Client: What surface does this minibinder cover on the GH11 domain of Penicillium oxalicum endo-1,4-beta-xylanase B?

Consultant: Mostly strands bearing aromatic and acidic side chains, plus neighbouring loops and a helical patch. The structures are predicted, and every binding verdict is computed from them rather than measured.

Client: The target is: AITSSQTGTNNGYYYSFWTNGAGSVSYSNGAAGQFSVNWANQGGGDFTCGKGWNPGKAQDISFSGTFTPNGNAYLSIYGWTTGPLVEYYILENFGSYNPGNGMTHVGTLTSDGSDYDIYKHTQVNQPSIVGTSTFDQYWSIRKNKRSSGTVTTANHFSAWASHGMNLGSHNYQILSVEGYQSSGSASMTVS

The starting binder is: GIDDVDPEDERRRFRFLPIHIRGVLKELKARGVDVPDELIEDFVGDPDDVEEFLKFLKDNGLLSDSEGDAKRLLDLIAADPNAAVEAALARLR

The two are predicted to dock like this:
């Protein structure tokens, strides 16, 4: 089990585990595209983790598994670009709180069997793949939550671009579990 | 000492608080509280924004003048914004 932030390659998949160090999080790489995580971060903890690709691209990403949050958590296709610096989420499932409630709604799309709400949010002086920065987040939030399926990422990227929300050069792109001030467990497989 | 604290670590702990505070404000507005649109739209989470948010809550009877109550509400907003809305509205009963 891994308990400190790190990235690497496991079974041909890029993986990323990031934690802010507050609370308790344990990440494990499994067979093929499988990973698991257990966390208890109620005291201010935050983490992101998962498997995928670096660089990412517009591609269909399949996933399955169990996602059992207690409190605020996200299951998403999660990634970064540079030039512009963008952190993006295609949120397939979440725990107790829909983060769209606090973001600017810009539109909708229908993809992969559900409508999604599209949001934009600006992070000010927050952690990023290039250090503390100010940057935009782009979010698609699925209305019919699920823990398995296929995400046609091109549909989301195109819908975002139609609202002037353009991506730059892809950095990593993973199936991600994120927990913020919550607890829970997940066992996910990406392909 | 305090000058040894990594400033990035403190910002990491507040990573989603701005989203959560904006969510609280939007929900309070939907529940009938007279929330200025500028308070929601201009909120980026710096200390002045947080002070303005807390002042708004106090001015509207949603938070006491106690520093302890303000800290507890901010902690609750970070962890469970929906519960924070209910706690704030409960003061109006």
């Amino acid at each position: 089990a891994i308990t400190s932030s790190q990235t690497g390659t496991n079974n041909g998949y890029y993986y990323s585990f990031w934690t802010n160090g507050a609370g308790s999080v344990s990440y494990s790489n499994g067979a093929a595209g499988q990973f698991s995580v257990n966390w208890a971060n109620q005291g201010g903890g935050d983490f992101t983790c998962g498997k995928g690709w670096n660089p990412g691209k517009a591609q269909d990403i399949s996933f399955s598994g169990t996602f059992t949050p207690n409190g605020n958590a996200y299951l998403s296709i999660y990634g970064w670009t540079t030039g512009p610096l963008v952190e993006y989420y295609i949120l397939e499932n979440f725990g107790s709180y829909n983060p769209g409630n606090g973001m600017t709604h810009v539109g909708t799309l229908t993809s992969d069997g559900s409508d999604y709400d599209i949001y934009k949010h600006t992070q000010v002086n927050q952690p990023s793949i290039v250090g503390t920065s100010t940057f935009d987040q782009y979010w698609s939030i699925r209305k019919n939550k699920r823990s398995s399926g296929t995400v046609t990422t091109a549909n989301h990227f195109s819908a975002w671009a139609s609202h002037g929300m353009n991506l730059g050069s892809h950095n990593y792109q993973i199936l991600s579990v994120e927990g913020y001030q919550s607890s829970g467990s997940a066992s996910m497989t990406v392909s | 000492g305090i000058d040894d604290v990594d400033p990035e670590d403190e910002r990491r702990r507040f990573r989603f608080l701005p989203i959560h505070i904006r969510g609280v404000l939007k929900e309070l507005k939907a529940r009938g509280v007279d929330v200025p649109d500028e308070l929601i739209e201009d909120f980026v989470g710096d200390p002045d924004d947080v002070e303005e948010f807390l002042k708004f809550l106090k001015d509207n009877g949603l938070l006491s003048d106690s520093e302890g109550d303000a800290k507890r509400l901010l902690d609750l907003i970070a962890a469970d914004p929906n519960a924070a809305v209910e706690a704030a509205l409960a003061r109006l009963r």

Is Arg13→Tyr + Phe16→Arg + His20→Met worse at binding than the start? Binder Arg13's backbone bonds to target Tyr180, Phe16 touches target Tyr74, Trp139, Glu178 and Tyr180, and His20 meets target Tyr97 and Tyr180.

Consultant: Yes, it is predicted to be worse. The pose shifts, and binder Arg16 pairs with target Glu178 while binder Arg15 loses that salt bridge, suggesting the arginines compete.

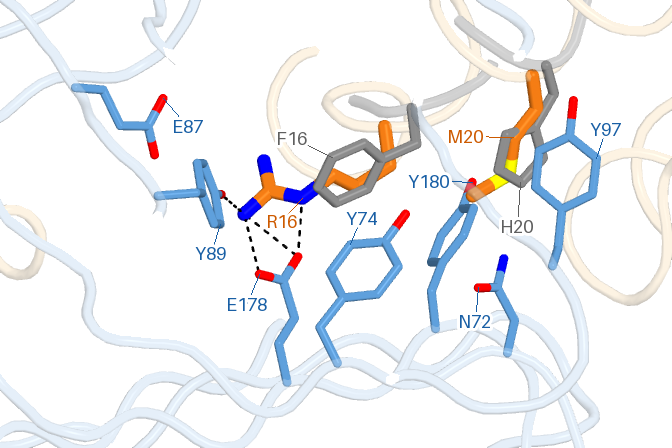
Phe16→Arg + His20→Met near target Tyr97 and Glu178, with old side chains gray, new ones orange and target residues blue. Throughout, dashed lines are the polar contacts of just the one model drawn; the text counts only contacts that most of the models share.

Client: Does Phe16→Leu + His20→Phe, at those same loop and helix 2 sites, undermine what the start does well?

Consultant: No, the prediction improves, making this the running best. In a shifted pose, Leu16 touches target Trp139 and Tyr180, and Phe20 meets target Tyr97 and Tyr180. A smaller residue and a less polar ring may suit these aromatic patches.

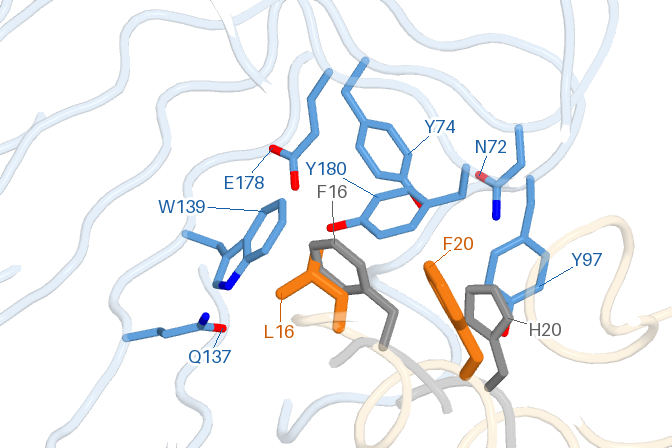
Phe16→Leu + His20→Phe near target Tyr97, Trp139 and Tyr180.

Client: Would Gly1→His + Ile2→Asn + Val5→Tyr be preferred? In the binder's tail, Gly1 grazes the target, while Ile2 and Val5 cover target Trp18.

Consultant: No, the running best is predicted to bind slightly better. The pose shifts and these positions leave Trp18, perhaps sacrificing nonpolar contact.

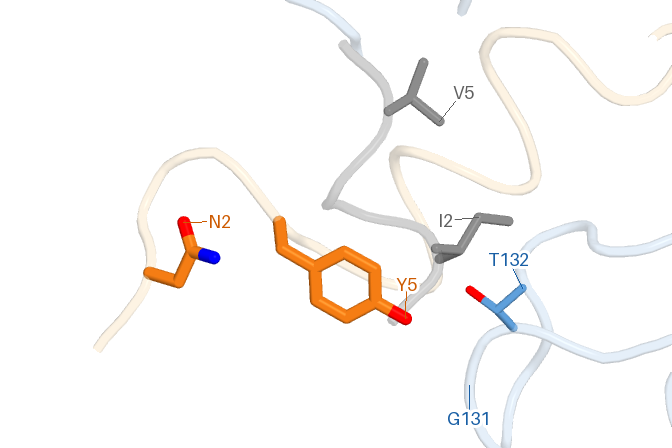
Ile2→Asn + Val5→Tyr near target Gly131 and Thr132, with the old binder overlaid on the new pose.

Client: Is binding preserved with Arg15→His + Ile19→Met + Ala78→Val? Loop residue Arg15 pairs with target Asp46, Glu87 and Glu178, Ile19 nestles against target Pro99, Met103 and Trp139, and Ala78's backbone bonds to target Asn72.

Consultant: No, predicted binding is reduced. Met19 and Val78 keep those partners, but His15 loses the salt bridges, probably being too short and mostly uncharged.

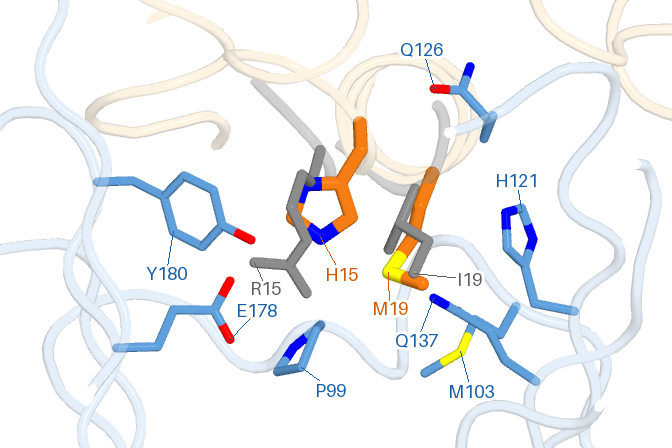
Arg15→His + Ile19→Met near target Pro99, Met103 and Glu178.

Client: Tighter, looser or the same for Leu16→Asn + Pro81→Val? Leu16 rests on target Trp139 and Tyr180, Pro81 on target Tyr97.

Consultant: About the same, as modelled, so neither is kept. Val81 still meets Tyr97. Asn16 hydrogen-bonds to target Tyr89, Gln137 and Tyr180, possibly offsetting lost packing.

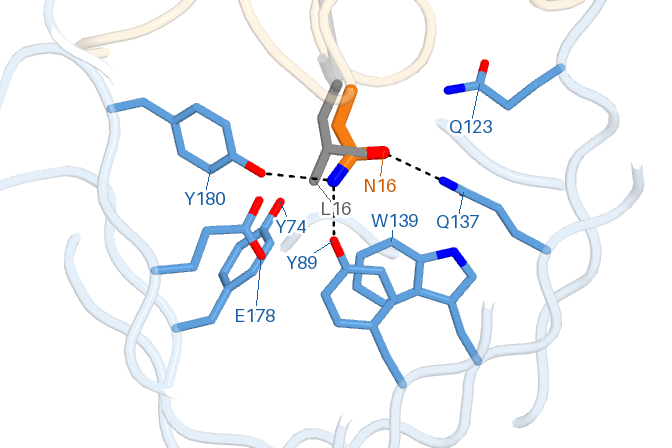
Leu16→Asn near target Tyr89, Gln137 and Tyr180.

Client: So if I introduce Ile2→Asp + Ala78→Phe, does binding go down? The originals contact target Trp18 and Asn72, respectively.

Consultant: Yes, predicted binding drops. Asp2 trades Trp18 for a backbone bond with target Ile129, and Phe78 reaches target Asp46, Tyr180 and Gln181. Binder Phe14 leaves target Gly44, so the added bulk may disturb that loop.

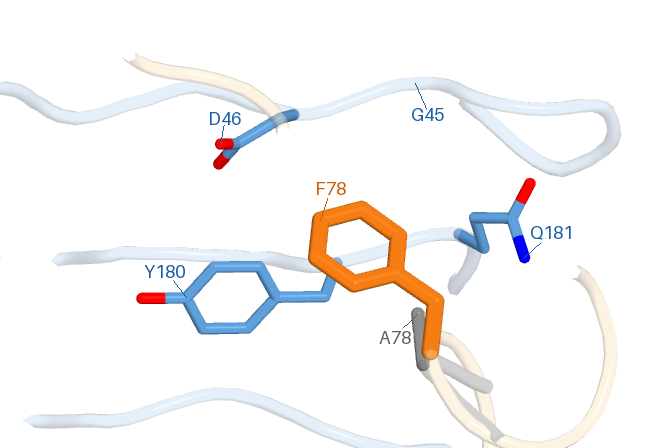
Ala78→Phe near target Asp46, Tyr180 and Gln181.

Client: Is Gly1→Gln + Asp4→Leu + Asp46→Val worse than the running best? These binder loop residues at most brush the target.

Consultant: No, it is predicted to be equivalent, and is not adopted. Only Val46 grazes the target, at Val124, so probably little is at stake.

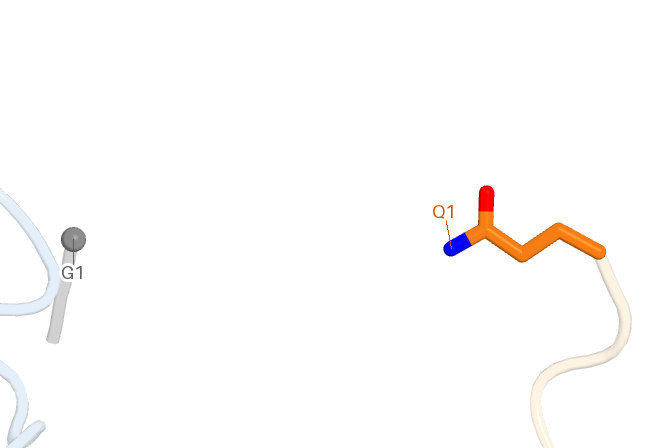
Gly1→Gln, with the old binder overlaid on the new pose and no target residue nearby.

Client: Does Glu10→Trp + Leu16→Phe + Lys71→Arg undermine the running best? Only Leu16 has steady partners, target Trp139 and Tyr180.

Consultant: Yes, in the prediction it does. Phe16 adds target Tyr74, Tyr89 and Gln123, but binder Arg15 leaves target Trp18. The ring may crowd the loop.

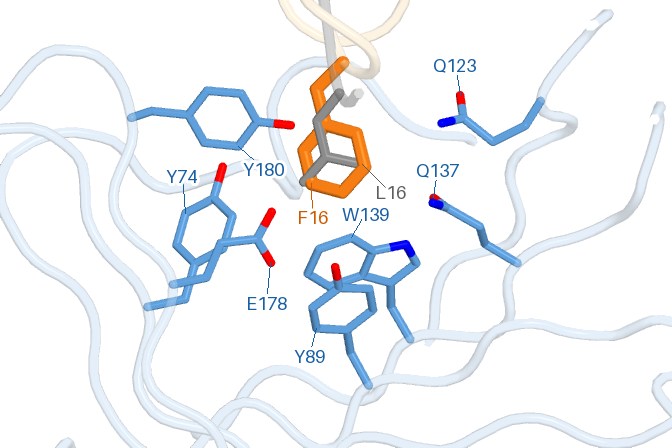
Leu16→Phe near target Tyr74, Tyr89 and Trp139.

Client: Would Glu10→Tyr + Glu51→Lys + Gly68→Glu be preferred? All sit in helices, without steady target contact.

Consultant: Yes, it is predicted to bind slightly better and becomes the running best. The new residues also stay clear, so any effect looks indirect. Binder Arg11 gains bonds to the target backbone at Val124 and Asn125.

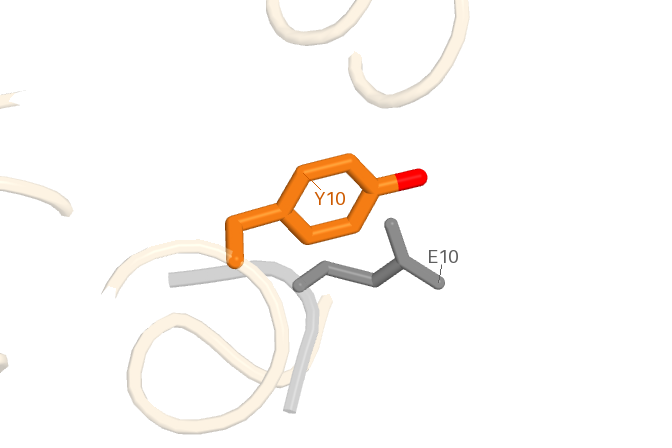
Glu10→Tyr, with no target residue nearby.

Client: Is binding preserved with Phe20→Gln + Arg22→Tyr + Asn82→Leu? Phe20 lies against target Tyr97 and Tyr180, Arg22 against target Gly102, and Asn82 against Tyr97.

Consultant: No, predicted binding is greatly reduced. Tyr22 keeps Gly102, but Gln20 loses Tyr180 and Leu82 only skims Tyr97. Poorer coverage of these tyrosines is a plausible cause.

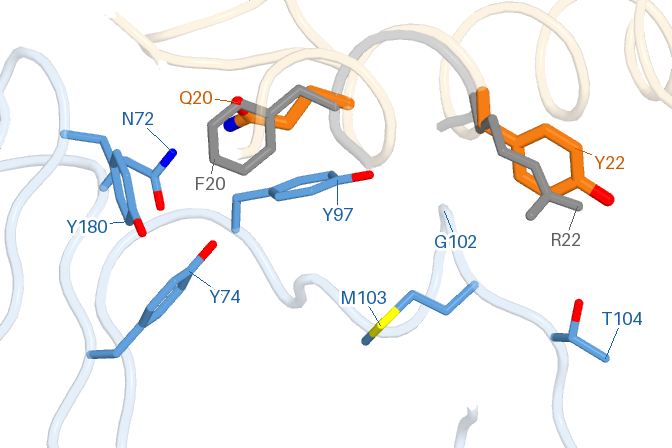
Phe20→Gln + Arg22→Tyr near target Tyr97, Gly102 and Tyr180.

Client: Your verdict on Arg13→Thr + Lys26→Asn + Pro81→Trp? Arg13 contacts target Asn20 and Gly44, Lys26 bonds to the target backbone at Asn101 and Met103, and Pro81 touches target Tyr97.

Consultant: Far looser, by prediction. Thr13 loses Asn20 and Asn26 loses Met103, perhaps for lack of reach in the latter case. Trp81 keeps Tyr97 but may be too bulky.

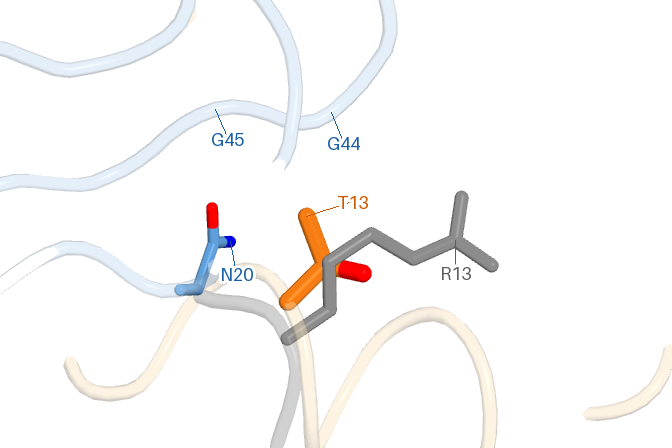
Arg13→Thr near target Asn20, Gly44 and Gly45.

Client: If I introduce Arg13→His + Phe20→Gln + Val44→Ser, does binding go down? Arg13 and Phe20 sit as before, and Val44 leans on target Val124.

Consultant: Yes, it is expected to drop. His13 hydrogen-bonds to target Tyr180 and Gln181, and Gln20 to target Asn72, while Ser44 hardly reaches Val124. The new bonds apparently cannot replace nonpolar packing.

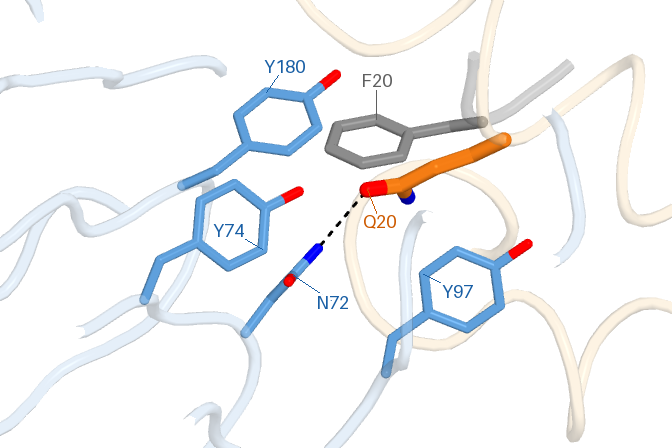
Phe20→Gln near target Asn72, Tyr97 and Tyr180.

Client: Is Leu16→Phe + Arg22→Lys + Lys26→Arg worse? Leu16 touches target Trp139 and Tyr180; the others contact the target from Asn101 to Met103.

Consultant: Yes, computed binding is worse. Lys22 and Arg26 keep those partners. Phe16 touches more, yet binder Arg13 loses target Asn20 and Gly44, again suggesting crowding.

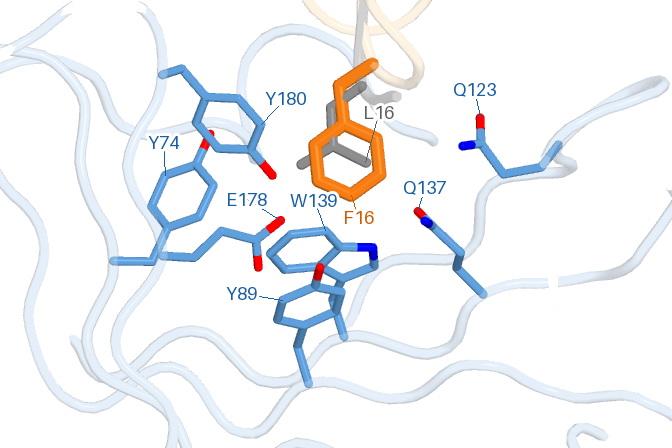
Leu16→Phe near target Tyr89, Gln137 and Trp139.

Client: Does Pro7→Val + Ala30→Lys + Leu73→Phe undermine the running best? None of these helical positions steadily touches the target.

Consultant: No, it builds on it slightly in the prediction, and all are kept. The replacements make no steady contact either, leaving the gain unexplained.

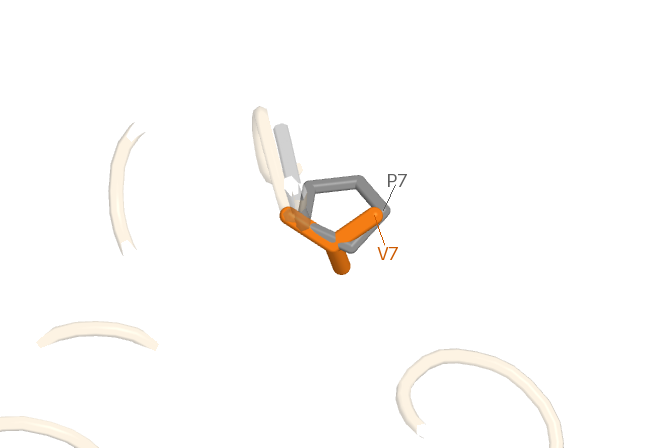
Pro7→Val, with no target residue nearby.

Client: Would Phe20→Ala + Arg22→Ser + Asp75→Ser be preferred? Phe20 now meets target Tyr74, Tyr97 and Tyr180, while Arg22 bonds to target Gly102, and Asp75's backbone to target Gln181.

Consultant: No, the running best is predicted to bind better. Both serines keep those bonds, but Ala20 merely brushes Tyr97, which points to the missing ring.

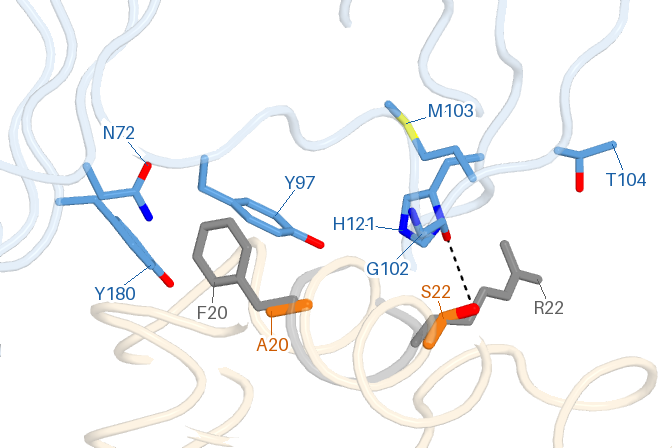
Phe20→Ala + Arg22→Ser near target Tyr97, Gly102 and Tyr180.

Client: Is binding preserved with Leu16→Asn + Pro81→Val on this newer background? Leu16 still contacts target Trp139 and Tyr180, and Pro81 target Tyr97.

Consultant: Yes, essentially preserved in the model, and the running best stands. Asn16 bonds to target Tyr89, Gln123, Gln137 and Tyr180, while binder Arg15 loses its salt bridge to target Asp46, plausibly an even trade.

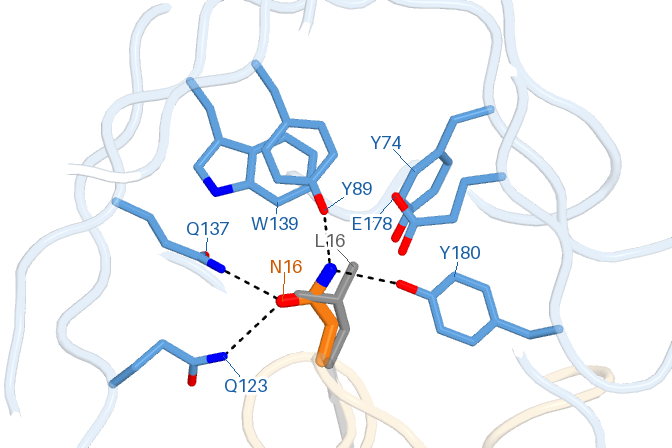
Leu16→Asn near target Tyr89, Gln123 and Gln137.

Client: Tighter, looser or the same for Phe14→Tyr + Ile19→Ser + Pro81→Tyr? Phe14 covers target Gly44, Gly45, Tyr180 and Gln181, Ile19 fills the patch around target Pro99 and Trp139, and Pro81 meets target Tyr97.

Consultant: Much looser, as predicted. Tyr14 and Tyr81 keep most partners, but Ser19 loses Pro99 and Trp139. Serine probably underfills this hydrophobic patch, though the round does not isolate it.

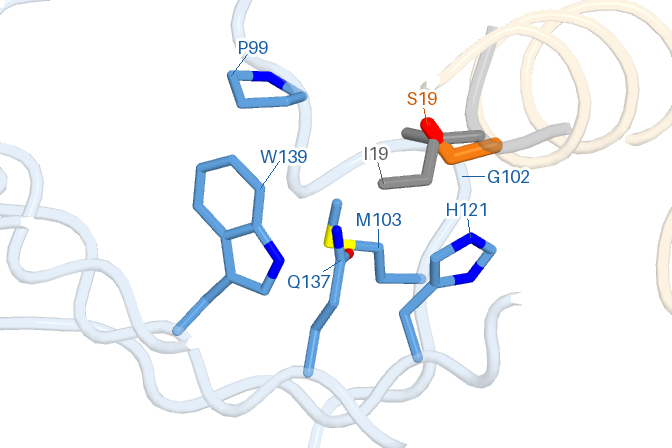
Ile19→Ser near target Pro99, Met103 and Trp139.

Client: So with Leu16→Phe + Asn82→Asp, does binding go down? Leu16 sits as before, and Asn82 touches target Tyr97.

Consultant: Yes, modelled binding drops. Asp82 keeps Tyr97 and Phe16 spreads further, but binder Phe14 leaves target Tyr180. Crowding fits again, although the new charge could contribute.

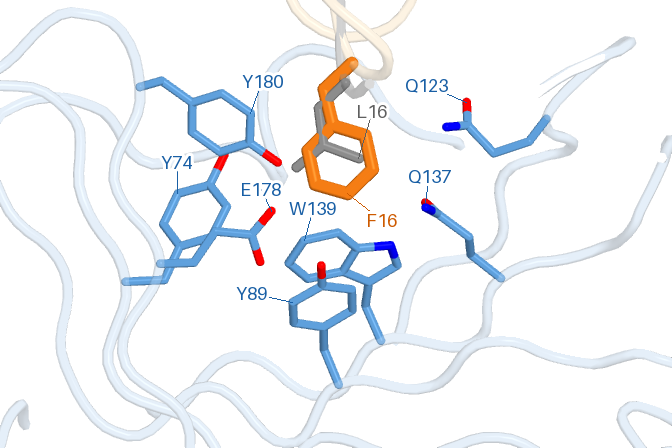
Leu16→Phe near target Tyr74, Trp139 and Tyr180.

Client: Is Ile19→Leu + Ala79→Gly worse? Ile19 occupies its hydrophobic patch, and Ala79 rests on target Gln181.

Consultant: Yes, it is predicted to be worse. Leu19 loses target Gly102 and Trp139, and Gly79 makes only glancing contact. Branching may matter, and glycine may loosen the binder's helix 5.

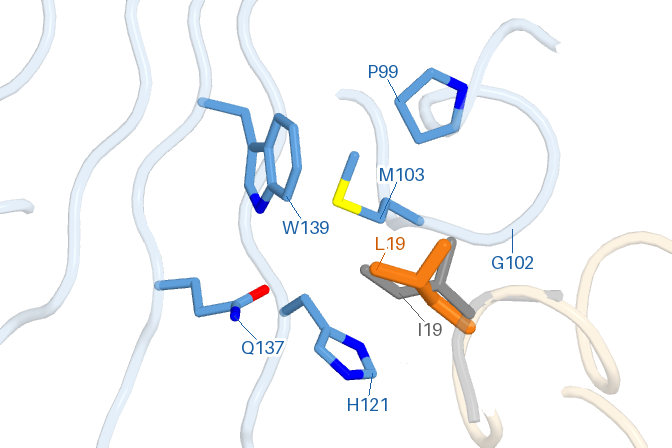
Ile19→Leu near target Pro99, Gly102 and Trp139.

Client: Which design is best overall?

Consultant: The one carrying Pro7→Val + Glu10→Tyr + Phe16→Leu + His20→Phe + Ala30→Lys + Glu51→Lys + Gly68→Glu + Leu73→Phe. It is predicted to bind far better than the start, with a confidently modelled interface.

Its sequence is: GIDDVDVEDYRRRFRLLPIFIRGVLKELKKRGVDVPDELIEDFVGDPDDVKEFLKFLKDNGLLSDSEEDAKRFLDLIAADPNAAVEAALARLR

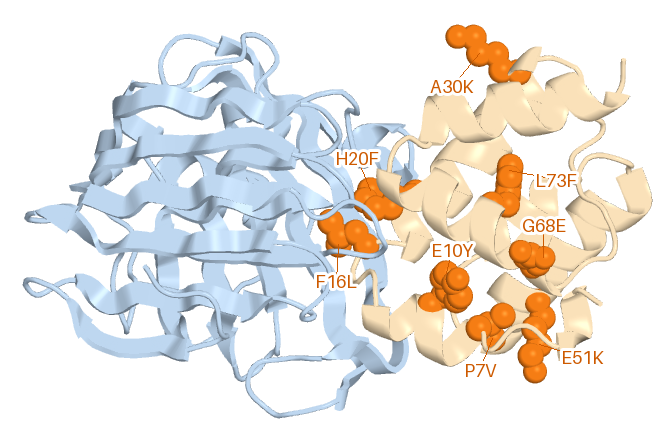
The final complex, with the target pale blue, the binder pale orange and side chains that differ from the start as orange spheres.

Client: What does this target want from a binder?

Consultant: The predictions favor binder Arg15 against target Asp46, Glu87 and Glu178, binder Ile19 against target Pro99, Met103 and Trp139, and binder Phe20 among target Tyr74, Tyr97 and Tyr180. Binder position 16 suits a medium side chain, leucine or asparagine. Around these, binder Arg13, Phe14, Lys26 and Pro81 appear to give support.

Because mutations come in groups, each preference is an inference. Still, the predictions argue against phenylalanine or arginine at 16, losing the charge at 15, reshaping 19, and small or polar residues at 20. Extra contacts seem to offer little when they unsettle the binder loop carrying Arg15.